# Reading a nanobody's interface with RNA exonuclease 5, one step at a time

The RRM domain of human RNA exonuclease 5 has a surface where helices lie beside a short strand and its neighboring loops. This is the patch our nanobody covers.

Target sequence: STVYAGPFSKNCNLRALKRLFKSFGPVQSMTFVLETRQPHLCIQYEVLEAAQLAIESLDGILVDGICIKVQRPVT

Starting nanobody: EVQLLESGGGLVQPGGSLRLSCAASGFTFSNFVISWVRQAPGKGPEWVSGIGKGGGWAYYADSVKGRFTISRDNSKNTLYLQMNSLRAEDTAVYYCARPRFDIRMDDVLYRGQGTLVTVSS

Predicted complex (target, then binder):
Amino acid sequence: STVYAGPFSKNCNLRALKRLFKSFGPVQSMTFVLETRQPHLCIQYEVLEAAQLAIESLDGILVDGICIKVQRPVT
Amino acid sequence: EVQLLESGGGLVQPGGSLRLSCAASGFTFSNFVISWVRQAPGKGPEWVSGIGKGGGWAYYADSVKGRFTISRDNSKNTLYLQMNSLRAEDTAVYYCARPRFDIRMDDVLYRGQGTLVTVSS
Repeated sequence: STVYAGPFSKNCNLRALKRLFKSFGPVQSMTFVLETRQPHLCIQYEVLEAAQLAIESLDGILVDGICIKVQRPVT
Repeated sequence: EVQLLESGGGLVQPGGSLRLSCAASGFTFSNFVISWVRQAPGKGPEWVSGIGKGGGWAYYADSVKGRFTISRDNSKNTLYLQMNSLRAEDTAVYYCARPRFDIRMDDVLYRGQGTLVTVSS
């Protein structure tokens, strides 16, 4: 199950971000994507429930002063 | 101040059972998804289980599915992990964890000091 997250600062700590997103369940892959010169993450969770909990918990939080969006890909 | 305090660990024989508790304070417990994470000696952290805000659903790592049950009592600000059919590979320090919400990228999770579970004959 795929989740998009961002934007993050250009100096973001990827190890800390991995810890954060892994706290909701096992992660199959995590891919770094640049969009409008800002980092975004594409996270593939092994189970749908982990993706749902990540969205519930993290959408709209402040990371390094930036309000991030955490959502599923648009169909 | 956000505090999480794990308890209920101990020494147990293979096949035995143990119930862990996590007492939460300093935040509105019912507003957070909470997880159990464990760390075996000399290994990295391993996610064990997570539970939704209202407790209406839960999910588990394959290694514990069918043996462990996560639950929460939002009126008591307490998270539980019932561990049955314990095996030697379940030996670890167990932590409860929640995300921080104004993250500066030096610390992204709150967790307690952990409670040690040892499964040995």

All structures and binding effects here are computed, not measured. Each step alters the current lead, meaning the best design so far, and is compared with it. Numbering runs sequentially along each chain and follows no antibody scheme.

## 1. Y to R at position 59

The binder's Y59, in CDR2, hydrogen bonds to the backbone of target F24 and rests against F24, V47, E49, A50 and L53. Would arginine strengthen the grip?

No, the predicted grip weakens. The variant has no reliable pose, but a flexible, charged side chain is probably a poor replacement for a ring on this largely nonpolar patch.

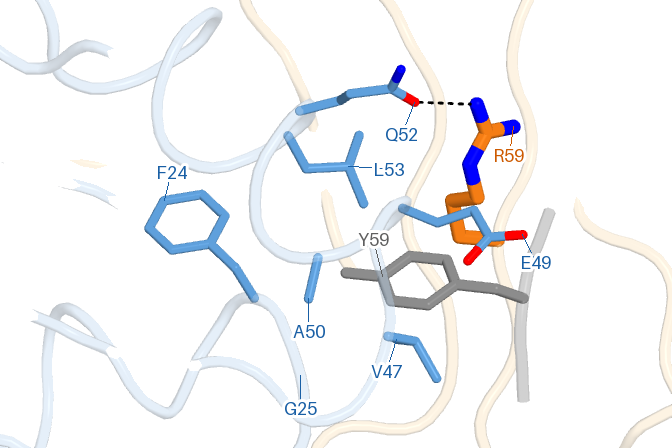
Y to R at position 59 near target F24, E49 and L53, with the old side chain gray, the new one orange and target residues blue. Dashes in these pictures mark polar contacts in a single prediction; a bond that most other predictions lack is treated as absent in the text.

## 2. I to N at position 103

In CDR3, I103 leans on target V63. What does asparagine here do to binding?

It impairs predicted binding, and the binder's placement becomes uncertain. Asparagine's polar amide likely makes a poor partner for valine.

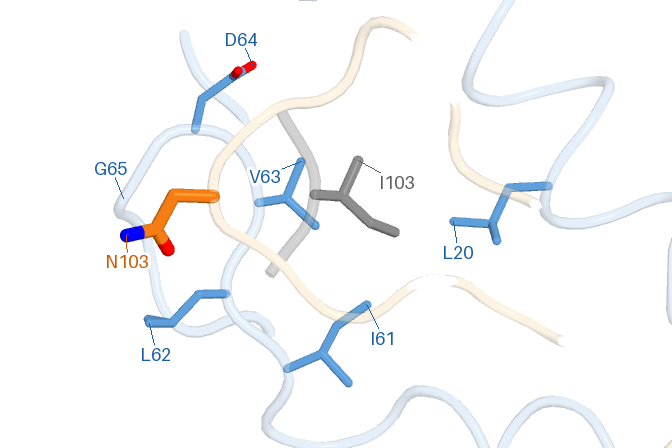
I to N at position 103, laid onto the earlier design's pose, near target L20, L62, V63 and D64.

## 3. V to I at position 33

V33, in CDR1, touches target F24 and L53. In which direction does isoleucine push binding?

Downward, by the prediction. No dependable structure shows why, though the space may be too snug for an extra carbon.

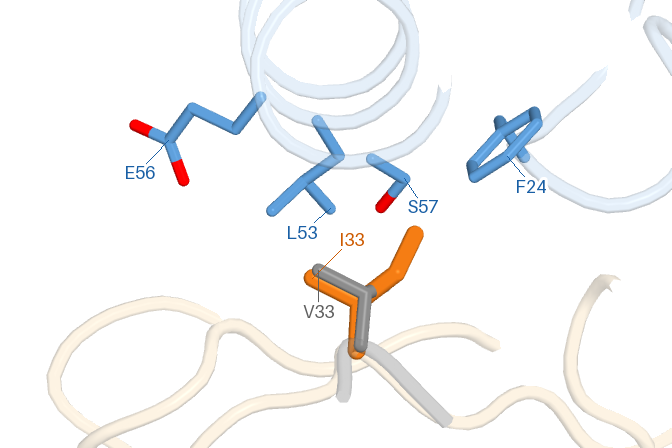
V to I at position 33, beside target F24, L53, E56 and S57.

## 4. M to T at position 105 and V to E at position 108

In CDR3, M105 contacts target A16, L17 and V63, while V108 lies against A16, R19 and L20. Is binding lost with threonine and glutamate in their places?

Yes, modelled binding declines, with no clear pose. Both substitutions give up nonpolar surface, but this step cannot separate their effects.

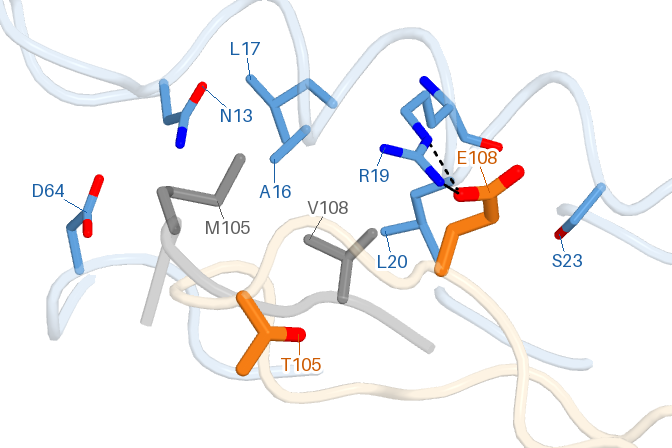
M to T at position 105 and V to E at position 108, near target A16, L17, R19 and L20.

## 5. F to L at position 101

The ring of F101, in CDR3, rests on target I61. Might the leucine variant be expected to bind more poorly?

No, it should bind better, and it becomes the current lead. In place of the I61 contact, L101 makes a backbone-to-backbone hydrogen bond with target L62. Removing the ring may let the loop settle against the target's strand.

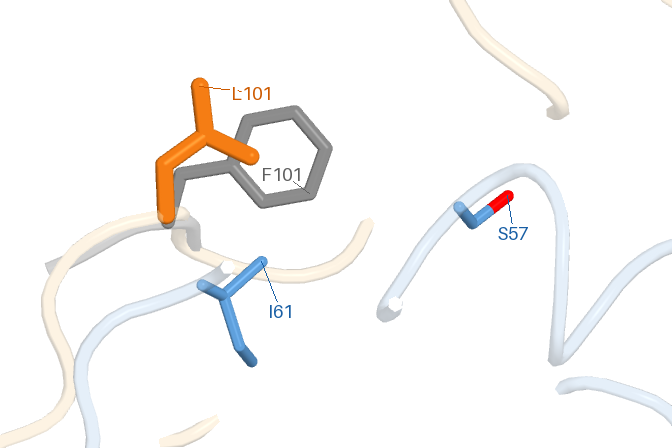
F to L at position 101, beside target S57 and I61.

## 6. V to T at position 108

The binder's V108 still sits against the target helix bearing A16, R19 and L20. Would threonine tighten the hold?

No, the predicted hold is far weaker, and no trustworthy pose emerges. Threonine has nearly valine's shape with a hydroxyl replacing a methyl, which suggests that this spot needs a nonpolar group.

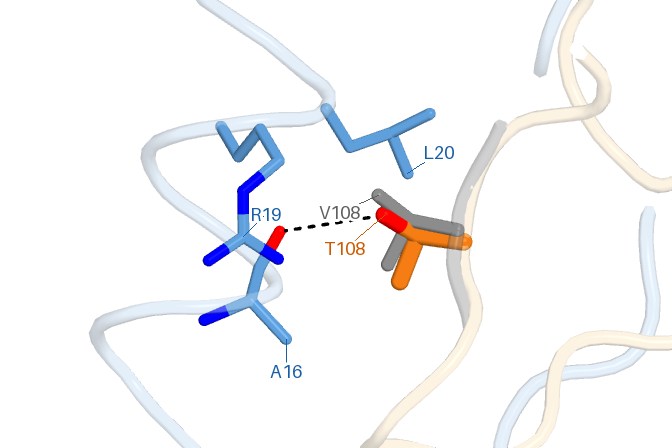
V to T at position 108, with target A16, R19 and L20.

## 7. S to G at position 35

In the current lead, S35 of CDR1 hydrogen bonds to the backbone of target S23. What does glycine do to binding?

It sharply impairs computed binding and leaves the pose unresolved. The missing hydroxyl is a likely cause, though glycine could also loosen the nanobody's local structure.

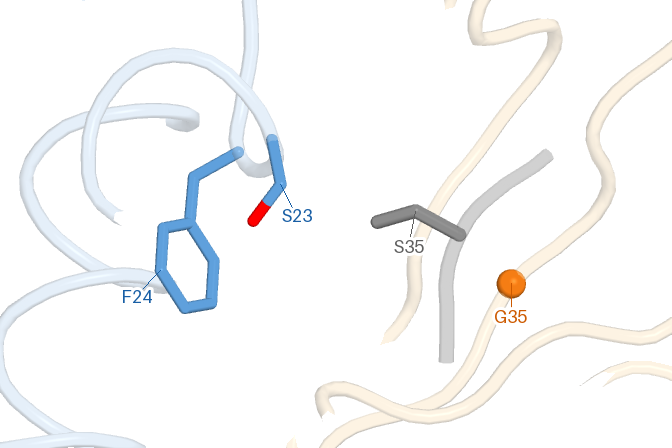
S to G at position 35, next to target S23 and F24.

## 8. S to K at position 35 and I to R at position 103

Binder S35 bonds to target S23. Binder I103 now touches target L20 and V63 and pairs its backbone with those of L62 and D64. Which way do lysine at 35 and arginine at 103 push binding?

Steeply downward in the prediction, with no reliable placement. Long, charged side chains may fit poorly at either site or at both.

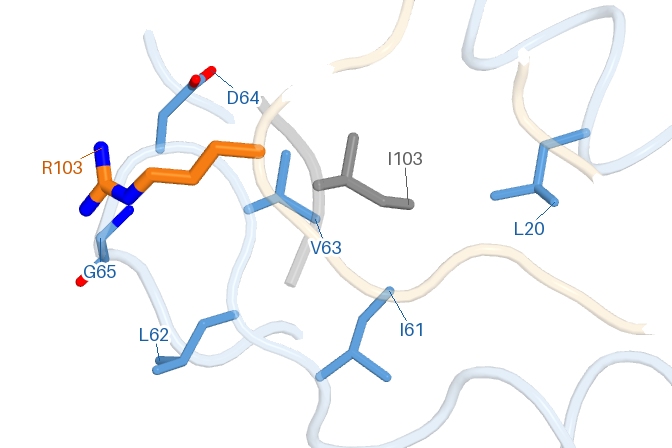
I to R at position 103, among target L20, L62, V63 and D64.

## 9. M to T at position 105

In the current lead, M105 hydrogen bonds through its backbone to target D64. Is binding lost with threonine as the only substitution?

Yes, predicted binding declines. T105 only grazes target N13 and A16, and contacts shift elsewhere. Binder V33 reaches target S57 and binder K53 bonds to target E56, but the binder's S35 and Y59 lose their hydrogen bonds to the target backbone, and Y59 leaves target L53. A side chain branched close to the backbone may reshape CDR3 and tilt the binder.

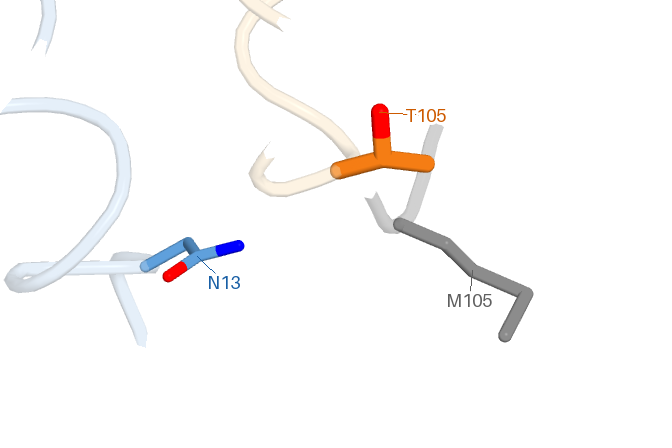
M to T at position 105 near target N13, with the old binder laid onto the new pose.

## 10. D to R at position 102

D102, in CDR3, lies against target L62. Might reversing its charge with arginine give poorer binding?

No, binding is expected to be similar, so the current lead keeps D102. Arginine touches L62 as well, suggesting that charge matters little here.

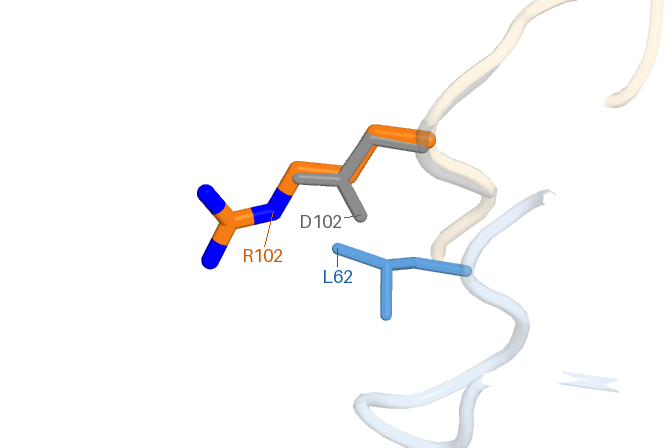
D to R at position 102, beside target L62.

## 11. L to S at position 101

The binder's L101 pairs its backbone with that of target L62. Would serine strengthen the grip?

No, modelled binding stays roughly where it was, and L101 is retained. Serine makes the same hydrogen bond, so the gain in step 5 probably owes more to losing the ring than to leucine itself.

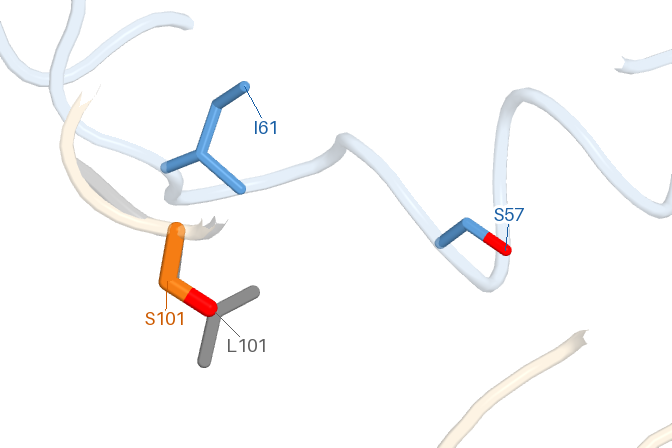
L to S at position 101, near target S57 and I61.

## 12. V to P at position 108

Binder V108 covers target A16, R19 and L20. What does proline do to binding?

It impairs predicted binding. P108 touches the same residues, while binder V33 gains contact with target S57 and binder K53 bonds to the backbone of target E56. The contacts do not explain the decline, though proline's ring may constrain the loop awkwardly.

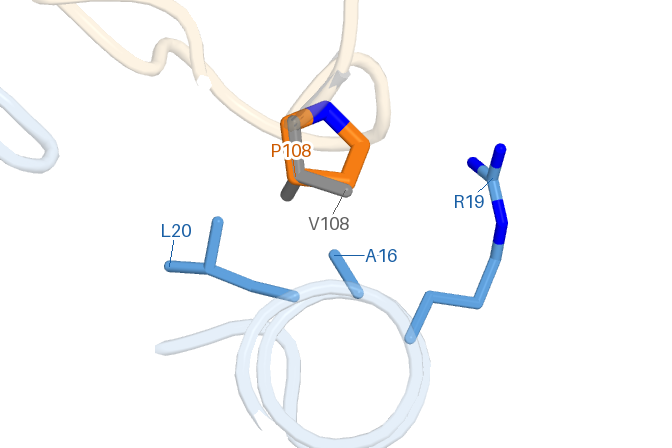
V to P at position 108, with target A16, R19 and L20.

## 13. W to S at position 57

W57, in CDR2, touches target Q52 and L53 in the starting design but has no consistent partner in the current lead. In which direction does serine push binding?

Upward, the prediction says, making this the current lead. S57 only brushes target L53, and binder Y59 loses contact with target V47, so the contacts offer no clear explanation. Perhaps the bulky ring hinders the fit.

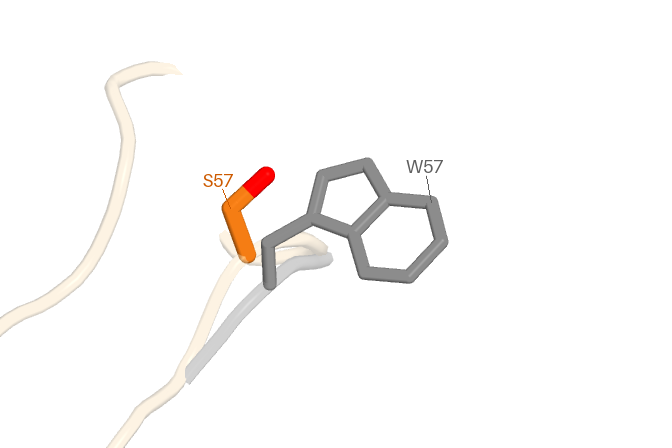
W to S at position 57, with no target residue close enough to be drawn.

## 14. V to H at position 33 and V to D at position 108

Binder V33 meets target F24 and L53, and binder V108 meets target A16, R19 and L20. Is binding lost with histidine and aspartate in their places?

Yes, computed binding falls a long way, and the pose is uncertain. Each substitution puts a polar group where a small nonpolar one sits, so either could be responsible.

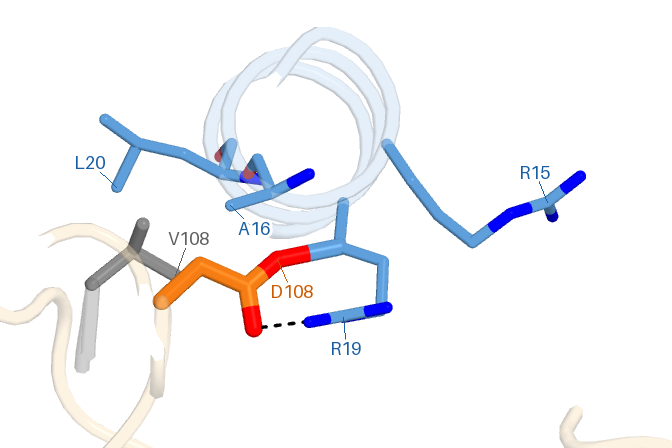
V to D at position 108, near target R15, A16, R19 and L20.

## 15. I to P at position 103 and R to K at position 104

Binder I103 contacts target L20 and V63 and shares backbone hydrogen bonds with L62 and D64. Its neighbor R104 just skims target D64. Might proline and lysine here make a poorer binder?

Yes, much poorer binding is expected. K104 still skims D64, while P103 touches target I61 and V63 but loses L20 and the backbone bonds. Proline has no backbone NH to donate, making it the likelier cause, although neither substitution is tested alone.

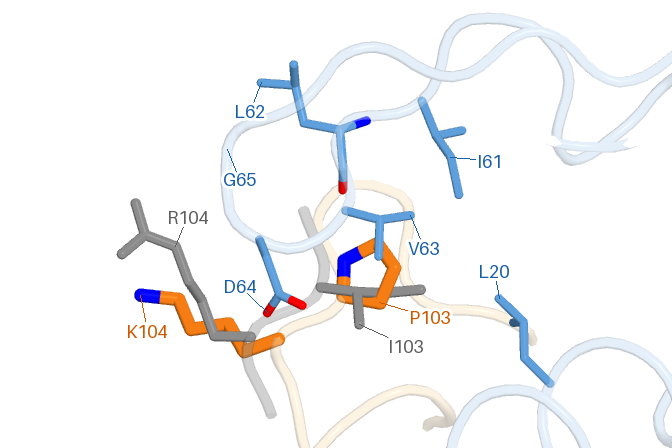
I to P at position 103 and R to K at position 104, near target I61, L62, V63 and D64.

## 16. M to G at position 105 and D to N at position 106

Both CDR3 residues hydrogen bond through their backbones, M105 to target D64 and D106 to target R19. Would glycine and asparagine strengthen the grip?

Yes, predicted binding strengthens, and both substitutions join the current lead. The backbone bonds persist, N106 adds a hydrogen bond to target N13, and binder Y59 regains target V47. Glycine's flexibility, the new bond or both may account for the gain.

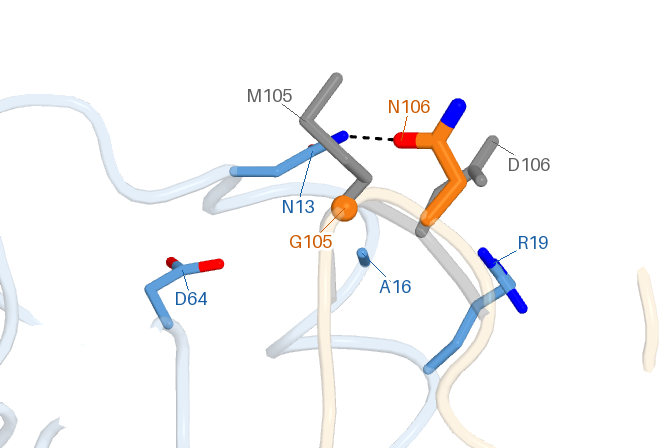
M to G at position 105 and D to N at position 106, with target N13, A16, R19 and D64.

## 17. L to Y at position 109

L109, in CDR3, rests against target S23. What does tyrosine do to binding?

It impairs modelled binding. Y109 still touches S23, but binder Y59 loses target V47, hinting that the larger ring nudges the binder out of position.

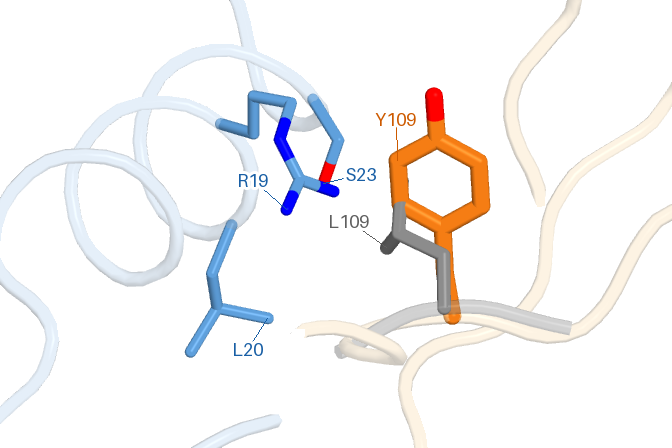
L to Y at position 109, near target R19, L20 and S23.

## 18. P to F at position 99

Early in CDR3, P99 nestles against target F24 and L58. In which direction does phenylalanine push binding?

Far downward in the prediction, with no dependable pose. The large ring may crowd the site, and the loop may also miss proline's rigidity.

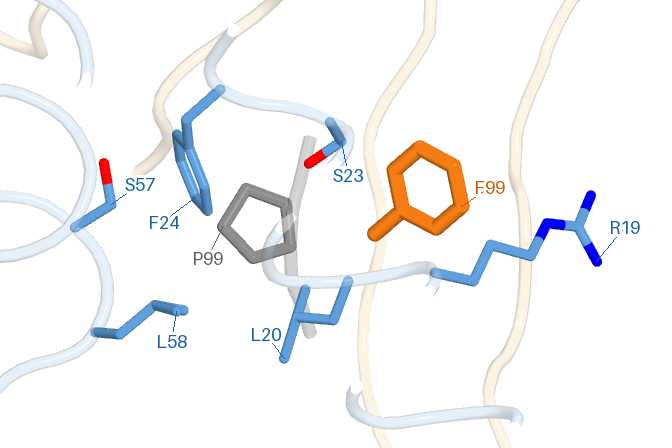
P to F at position 99, among target L20, S23, F24 and L58.

## The resulting design

The best design comes from step 16 and is predicted to bind far better than the start. It carries F to L at position 101, W to S at position 57, M to G at position 105 and D to N at position 106.

Final sequence: EVQLLESGGGLVQPGGSLRLSCAASGFTFSNFVISWVRQAPGKGPEWVSGIGKGGGSAYYADSVKGRFTISRDNSKNTLYLQMNSLRAEDTAVYYCARPRLDIRGNDVLYRGQGTLVTVSS

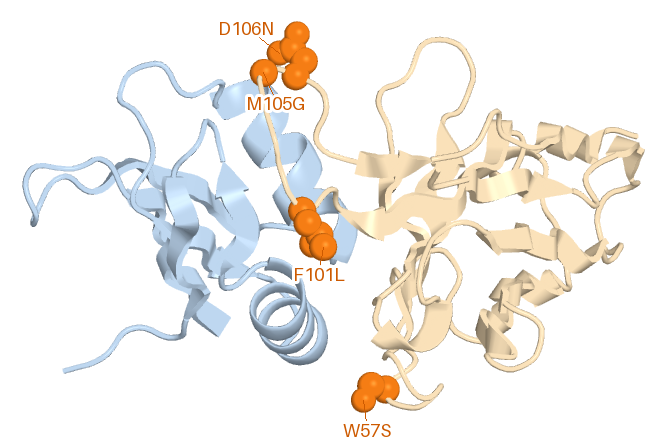
The whole final complex, with the target pale blue, the binder pale orange and side chains that differ from the start as orange spheres.

## What this target wants from a binder

The predictions favor a close, largely nonpolar fit around target F24 and L53, supplied by the binder's V33, Y59 and P99 along with framework W47, which is never varied. Binder S35 and Y59 add hydrogen bonds to the target backbone. At binder position 108, compact, nonpolar valine is preferred against target A16, R19 and L20.

Along target L62 to D64, they favor backbone hydrogen bonds from CDR3, with isoleucine at 103 and leucine or serine at 101. Position 102 accepts either charge. Glycine at 105 and asparagine at 106 are favored as a pair, and serine is preferred to tryptophan at 57.

The predictions argue against extra bulk at binder positions 33, 99 and 109, polar side chains at 103 and 108, arginine at 59, threonine at 105 and removal of the hydroxyl at 35. They also disfavor proline at 108, and probably at 103, where the backbone pairs with the target.